# Reading a minibinder interface on RNA polymerase subunit E

Let's begin with a tyrosine. It sits midway along an extended strand of our target, with side chains from several parts of a 64-residue minibinder gathered around it. The target is DNA-directed RNA polymerase subunit E, from a mine drainage metagenome.

Here is the target: MGSYQDVEYTALLFRPELQEVVEGQVVEVRKFGAFVRFGPLDGLLHVSQIMDDRVNIDEHNQRLVGVETKRDLKVGYKVRARIVSLSLSEISPRDSRIGLTMRQPGLGRLEWIVEAHKKAQPKAPAGGGKVTPPKAKPAAGGGAS

And here is the starting binder: GVKYILSPAEARRRARRILAKFPKSARRNFPIGTVRHRVPKSMKKSELLSQIYVTKKGELAFPL

Here is the predicted structure of the unmutated complex.
Amino acid sequence: MGSYQDVEYTALLFRPELQEVVEGQVVEVRKFGAFVRFGPLDGLLHVSQIMDDRVNIDEHNQRLVGVETKRDLKVGYKVRARIVSLSLSEISPRDSRIGLTMRQPGLGRLEWIVEAHKKAQPKAPAGGGKVTPPKAKPAAGGGAS
Amino acid sequence: GVKYILSPAEARRRARRILAKFPKSARRNFPIGTVRHRVPKSMKKSELLSQIYVTKKGELAFPL
């Protein structure tokens, strides 16, 4: 490997940034946390960053479950999280280390966020200004717009 | 050096196929650009174009 050459190519570019809010899906659940895929990268949601609750793994159902809240996280669930640590790997870019948190307002499993909006939403009067969640999504295969 | 540059139309077609594979909830702006860096001369074209690279600007680059 003593000899090198310049190369130039057309590429699709992706630039994750610290403190950026991302949305993704859980792709793996482990005792220490969950891996979330957002775009082309996976980030780690450590158990301490998932929710304000003690979190146990349910190995039979392959999910993380809050002891008090009973909220759970399993493969396929959609989440909104913030990047709190970021270290890109030149050797194995797909294995870059990205740390996530959901322990801030407006973050979490998307269904928890929708539930919180419904509870906080005042009953709307009739008319063109109907009260709907600001980001209502129909159940659709393949994700959200 | 070696160049693997696509026309804008071909680049857009390939980018759309790649982006369609991402969850819609993982929305990000993914610009198309030209990346330049150095590789070993022993690296084959197919190897280069199948890998993901990190640019000096902290971007992931997906060859199209």

All the structures and binding outcomes we will discuss are predictions, with no measurements behind them.

Our tyrosine is target Tyr9, and the binder's four strands make backbone hydrogen bonds along the stretch that carries it. The binder also reaches two target loops, one around Pro40 and one around Pro93. We compare each design with the best one so far, which we call the parent.

## 1. Y4N + E59G

Binder Tyr4, in the first strand, lies against target Val7 and Tyr9 and pairs its backbone with target Glu8 and Thr10. Binder Glu59, in the fourth strand, rests against target Arg15.

With both replaced, the modelled interaction gets weaker, and we keep the parent. The asparagine and glycine only graze the target, the backbone pairing at position 4 is gone, and binder Leu6 lets go of target Thr10. The first strand probably loosens, although either replacement could carry the cost.

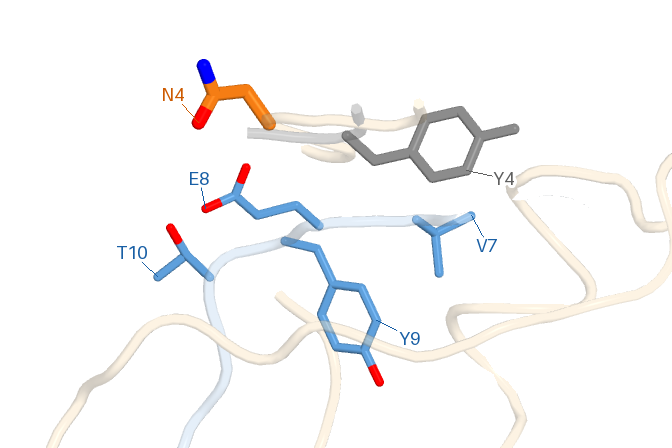
Y4N beside target Val7, Glu8, Tyr9 and Thr10, with the old side chain in gray, the new one in orange and target residues in blue. In every panel, a dashed line is a polar contact in that particular model; the description keeps to bonds found in a majority of the models.

## 2. I52Q + K57I + A61E

Two of these are loop positions: binder Ile52 touches target Pro93 and Arg94, and binder Lys57 hydrogen-bonds through its backbone to target Arg15. Binder Ala61, in the fourth strand, just brushes target Tyr9 and Ala11 through Leu13.

This design comes out far behind in the prediction and is dropped. It cannot be placed reliably on the target, so we have no new contacts to read. Perhaps a charged glutamate fits poorly where alanine sat, but we cannot single it out.

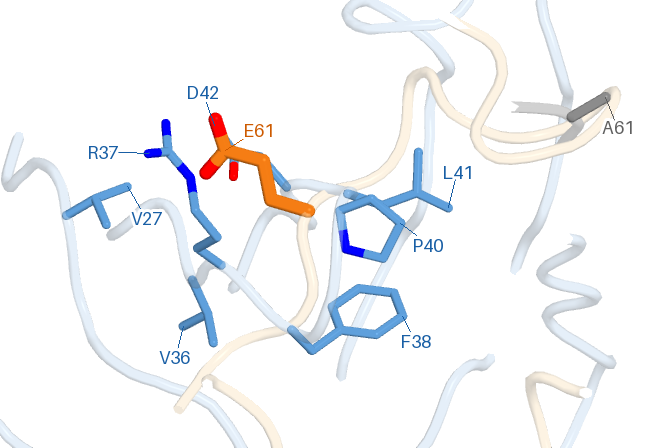
A61E, with the variant laid onto the parent's pose, shown with target residues including Arg37, Phe38, Pro40 and Leu41.

## 3. I52E

Now we change binder Ile52 alone, putting an acid where a hydrophobic side chain meets target Pro93 and Arg94.

Predicted binding is essentially unchanged, and the parent stays. The glutamate trades that packing for a salt bridge with target Arg94. A charge pair must compete with water, which may be why the exchange comes out even.

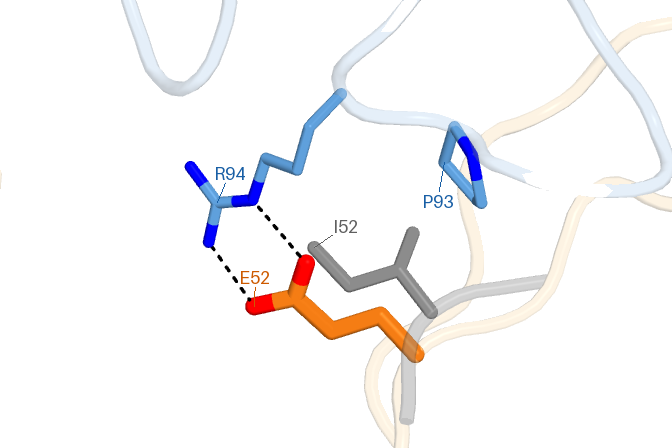
I52E next to target Pro93 and Arg94.

## 4. P63E

Near the end of the binder's fourth strand, Pro63 sets its ring against target Tyr9.

Glutamate here is computed to be unfavorable, so we keep proline. The new residue still touches target Tyr9, but next door, binder Leu64 loses its packing against target Thr10. Proline restricts the backbone, and that restraint may help position the end of the chain.

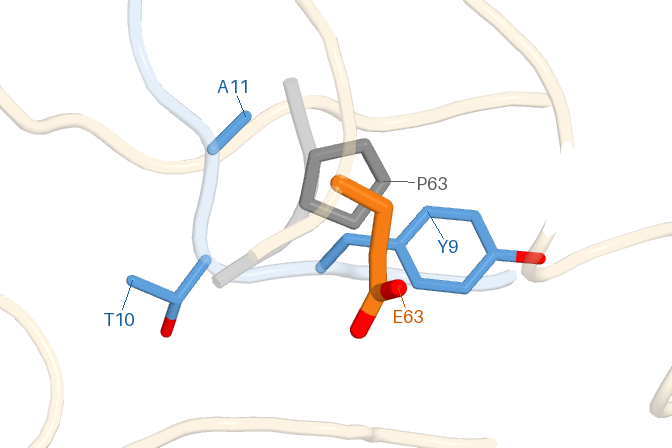
P63E with target Tyr9, Thr10 and Ala11.

## 5. P63V

What about valine, a nonpolar residue common in strands, at that same contact between binder Pro63 and target Tyr9?

It is predicted to be harmful, and we leave it behind. Valine keeps the tyrosine contact, and binder Phe22 and Pro23 even gain contacts with target Arg37 and Gly24, respectively. The contacts therefore don't explain the loss. With two such different replacements both falling short, proline's own geometry is the likely asset.

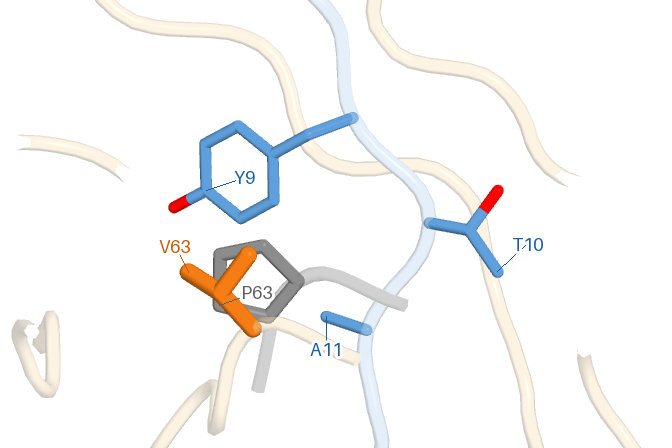
P63V with target Tyr9, Thr10 and Ala11.

## 6. I5V

Binder Ile5 follows the first strand and leans on target Glu8 and Tyr9. Valine shortens it by one carbon.

The design comes out about level in the prediction and is not adopted. Valine reaches both target residues, suggesting that the extra carbon adds little. The salt bridge from binder Lys3 to target Glu8 disappears without an evident penalty.

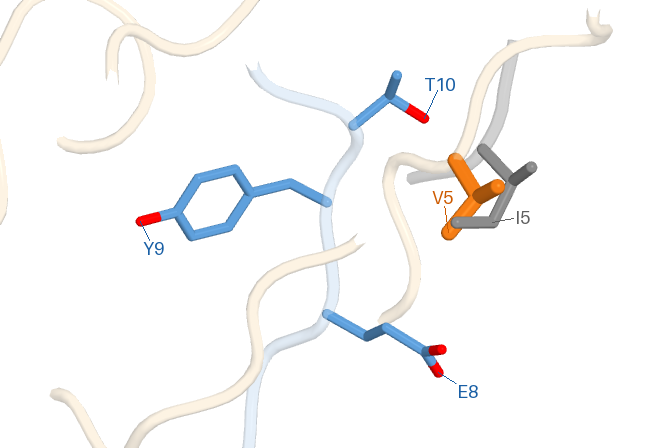
I5V alongside target Glu8, Tyr9 and Thr10.

## 7. K24A + A26S + I52P

In the binder's second helix, Lys24 has no lasting contact with the target, and Ala26 only skims target Gly39. Binder Ile52, you recall, meets target Pro93 and Arg94.

Together the replacements are predicted to be harmless, though they offer no clear gain, and the parent stands. Neither new helix residue holds on to the target, while proline preserves both contacts at position 52. The interface seems to see little difference.

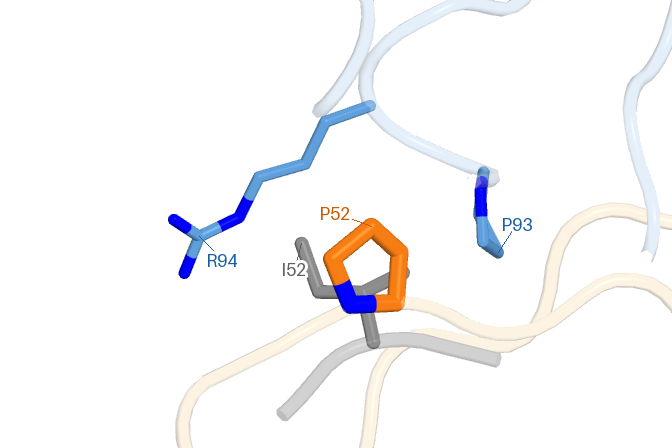
I52P beside target Pro93 and Arg94.

## 8. I52Y

Here a large aromatic ring takes the place of binder Ile52 against target Pro93 and Arg94.

The modelled interaction stays about as strong, so isoleucine remains. Tyrosine touches target Pro93 but gives up Arg94. Since an acid, a proline and an aromatic have each been accommodated, this position probably asks for no particular chemistry.

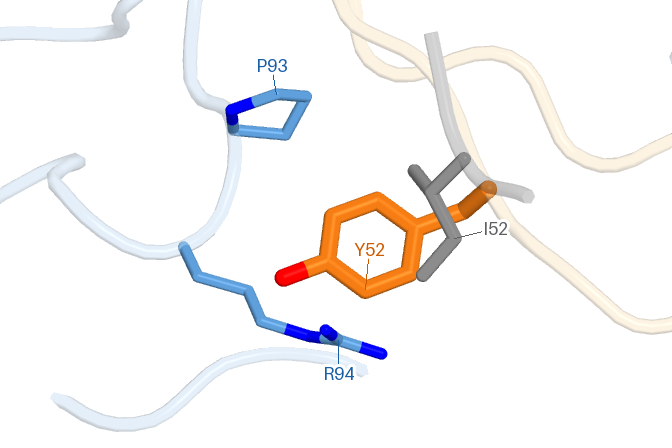
I52Y near target Pro93 and Arg94.

## 9. R28M + F30V

Binder Arg28, in the second helix, has no regular partner on the target. Binder Phe30, in the second strand, nestles among target Leu12, Phe14 and Pro40.

Predicted binding is about unchanged, and neither replacement is kept. The smaller valine contacts target Leu12, Leu13 and Phe14 but misses Pro40, while methionine reaches target Phe14, Val22 and Phe38. New hydrophobic contact from one position may offset what the other surrenders.

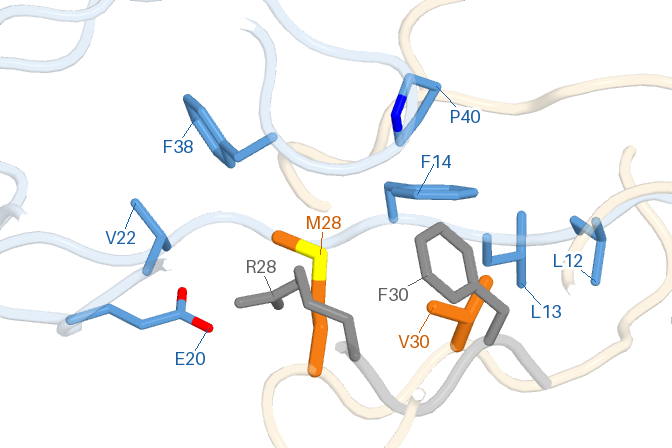
R28M + F30V among target residues including Leu12, Phe14, Val22, Phe38 and Pro40.

## 10. I32L + F62L

Binder Ile32, in the second strand, makes only glancing contact with target Thr10 through Leu12. Binder Phe62, in the fourth, pairs its backbone with target Leu12 and presses against both that leucine and target Pro40.

This pair comes out ahead in the prediction and gives us a new parent. Binder Leu32 now settles against target Leu12. Binder Leu62 gives up packing there, but retains the backbone bond and the contact with target Pro40. The leucines may share this hydrophobic surface more comfortably, though we cannot divide the credit.

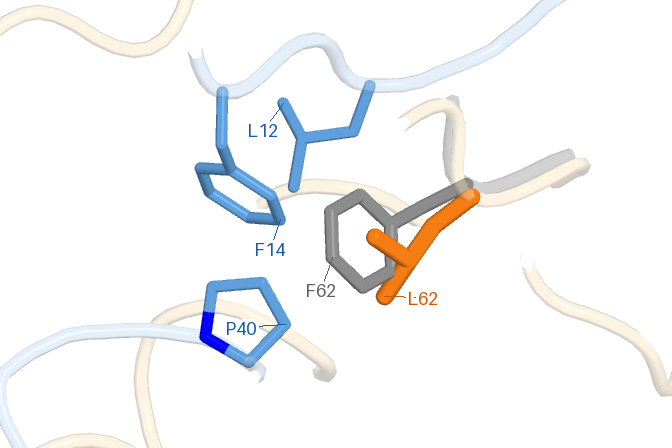
F62L with target Leu12, Phe14 and Pro40.

## 11. V2I + F22Y + I52E

Binder Val2 ties the first strand to the backbone of target Asp6 and Glu8. Binder Phe22, in the loop after the first helix, covers target Gly39 and Pro40. In this parent, binder Ile52 touches target Arg94.

Predicted binding is reduced, and we discard the set. Binder Ile2 loses the backbone bonds, Glu52 hardly reaches its target loop, and Tyr22 keeps the phenylalanine's contacts. Fraying of the first strand is a plausible cause, though V2I is never tested alone.

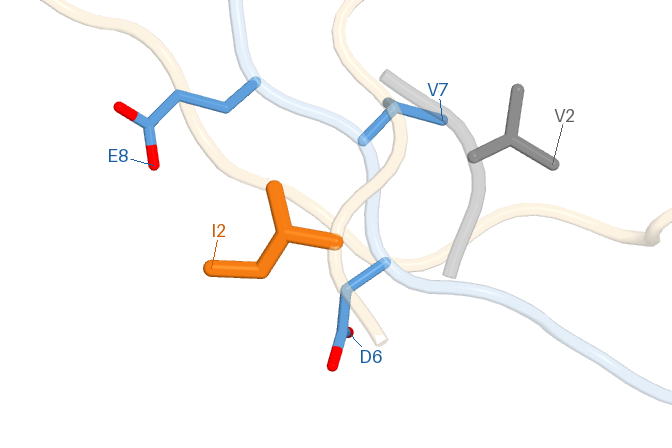
V2I by target Asp6, Val7 and Glu8, with the old binder laid onto the new pose.

## 12. F30Y + K41E

We add a hydroxyl to binder Phe30, which now lies against target Leu12 and Phe14. We also reverse the charge of binder Lys41, a loop residue that runs along target Ser3, Tyr4 and Gln5 and bonds to the serine's backbone.

The modelled interaction gets much weaker, so the parent stays. Binder Tyr30 hydrogen-bonds to the backbone of target Phe38 but leaves target Leu12, while binder Glu41 keeps the lysine's contacts. The hydroxyl may draw the ring out of its hydrophobic seat, or the charge reversal may cost something that contacts don't reveal.

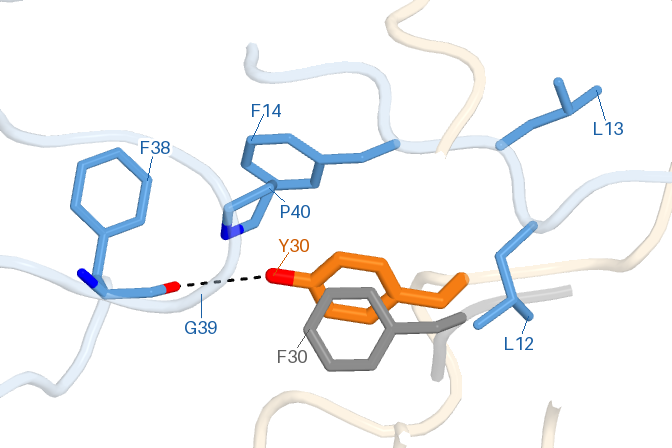
F30Y amid target Leu12 through Phe14 and Phe38 through Pro40.

## 13. L6Q + F22Y + P31R

Binder Leu6, in a loop, touches target Thr10 and bonds to it through the backbone. Binder Phe22 covers target Gly39 and Pro40. In the second strand, binder Pro31 both pairs with and leans on target Leu13.

The combination is computed to be favorable, and all three replacements enter the parent. Their own contacts change little, except that binder Gln6 sheds the packing against target Thr10. The gains appear nearby: binder Arg28 hydrogen-bonds to the backbone of target Val21, and binder Asn29 to that of target Arg15. Removing the proline might let the preceding helix settle closer, but the result belongs to the whole set.

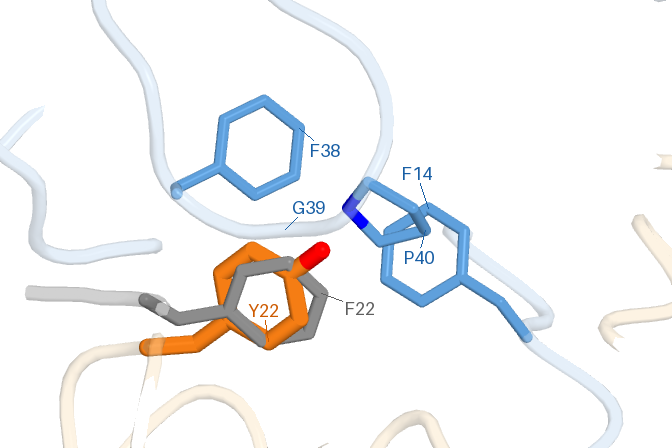
F22Y with target Phe14, Phe38, Gly39 and Pro40.

## 14. A26S

In this parent, binder Ala26 in the second helix just grazes target Phe38. Serine adds a hydroxyl and very little bulk.

Predicted binding is improved, and we carry the serine forward. It hydrogen-bonds to the backbone of target Phe38, and binder Tyr22 now rests against that residue too. The same serine found no steady partner in design 7, so its value probably depends on the surroundings that intervening replacements have created.

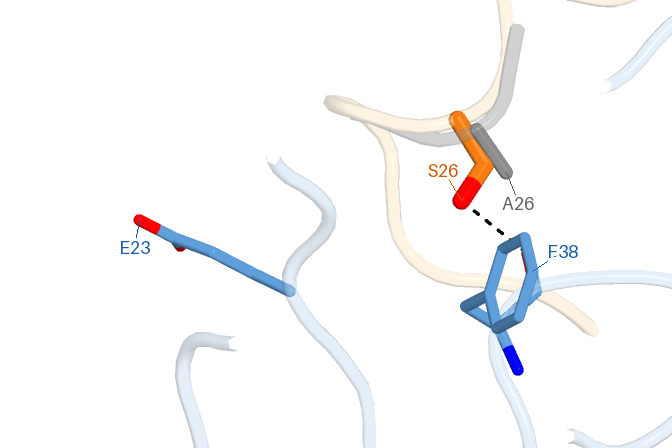
A26S near target Glu23 and Phe38.

## 15. Y22F

Binder Tyr22 now spans target Arg37 through Pro40. This replacement removes only its hydroxyl.

The design comes out behind in the prediction, and tyrosine stays. Phenylalanine covers just target Gly39 and Pro40, and binder Ser26 loses its bond to target Phe38. We can infer that the tyrosine and serine cooperate in holding this loop, which also fits design 7, where serine was accompanied by phenylalanine.

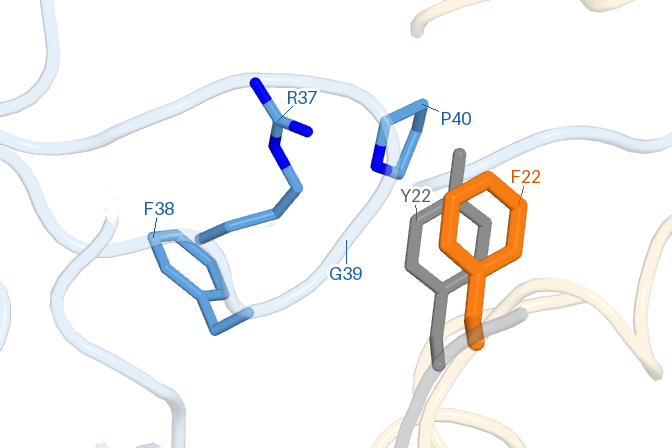
Y22F along target Arg37, Phe38, Gly39 and Pro40.

## 16. S26I

Next we exchange binder Ser26, with its hydrogen bond to the backbone of target Phe38, for a larger hydrophobic residue.

This is predicted to be very harmful, and we retain serine. Isoleucine finds target Phe14 and Val22, but its side chain cannot make the hydrogen bond. Binder Tyr22 also loses target Arg37 and Phe38, and binder Pro23 parts from that same phenylalanine. The added bulk probably disturbs the whole local fit.

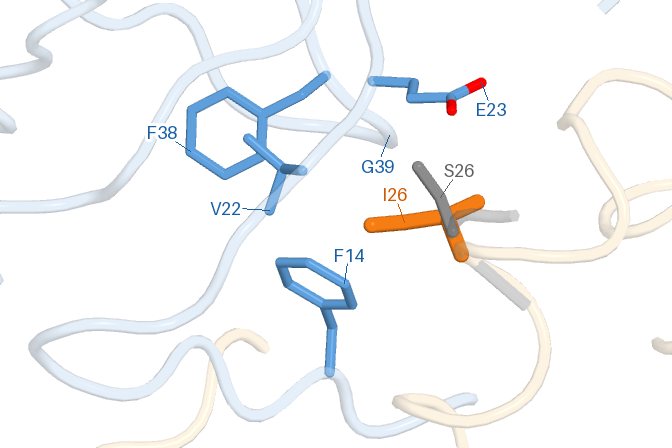
S26I with target Phe14, Val22, Glu23, Phe38 and Gly39.

## 17. R36F + Y53N + G58A

Binder Arg36, in the second strand, forms a salt bridge with target Glu8. Binder Tyr53, in the third, lies against target Tyr9. Binder Gly58, in the fourth, lightly brushes target Arg15 and Leu88.

Predicted binding is sharply reduced, and none of these is kept. Phenylalanine touches target Glu8 without answering its charge, asparagine swaps aromatic packing for a hydrogen bond to target Tyr9, and alanine remains at the margin. Farther away, binder Tyr22, Pro23 and Ser26 all lose hold of target Phe38. Any of these changes could contribute.

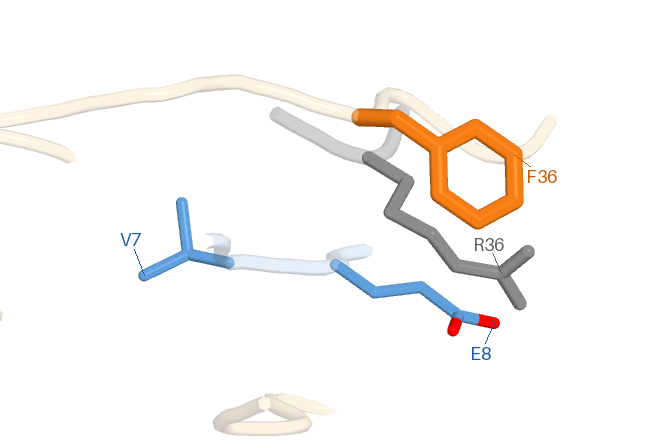
R36F beside target Val7 and Glu8.

## What this target wants from a binder

The best binder overall is design 14, which carries L6Q + F22Y + A26S + P31R + I32L + F62L. It comes out far ahead of the start in the prediction, with a confidently modelled interface.

Here is its sequence: GVKYIQSPAEARRRARRILAKYPKSSRRNFRLGTVRHRVPKSMKKSELLSQIYVTKKGELALPL

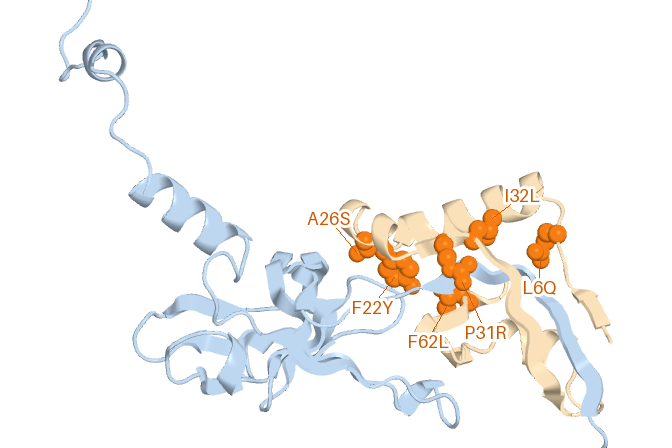
The whole final complex, with the target in pale blue, the binder in pale orange and side chains that differ from the start as orange spheres.

The predictions favor, first, backbone pairing along target Ser3 through Arg15. Binder positions 2 and 4, the odd positions from 29 to 41, and positions 60, 62 and 64 supply it.

They also favor nonpolar cover for that stretch. The best design surrounds target Tyr9 with binder Val35, His37, Leu48, Tyr53 and Pro63, and the proline outperforms both alternatives tried. Around target Leu12, Phe14 and Pro40, it keeps binder Phe30, with leucines favored as a pair at 32 and 62. Binder Lys3, Arg36 and Arg38 offer positive charge to target Glu8 and Asp6, although the lysine's bridge appears dispensable.

At the target's Phe38 loop, the predicted preference is specific: tyrosine at binder position 22, together with a small, hydrogen-bonding serine at 26. Binder position 52 is far more permissive, and position 5 accepts valine.

Finally, the predictions argue against hydrophobic bulk at binder position 26, removing the hydroxyl at 22 once serine is present, and replacing the proline at 63. More tentatively, because those replacements came in groups, they discourage loosening the first strand, placing an acid at 41 or 61, adding a hydroxyl at 30, or giving up binder Arg36 and Tyr53.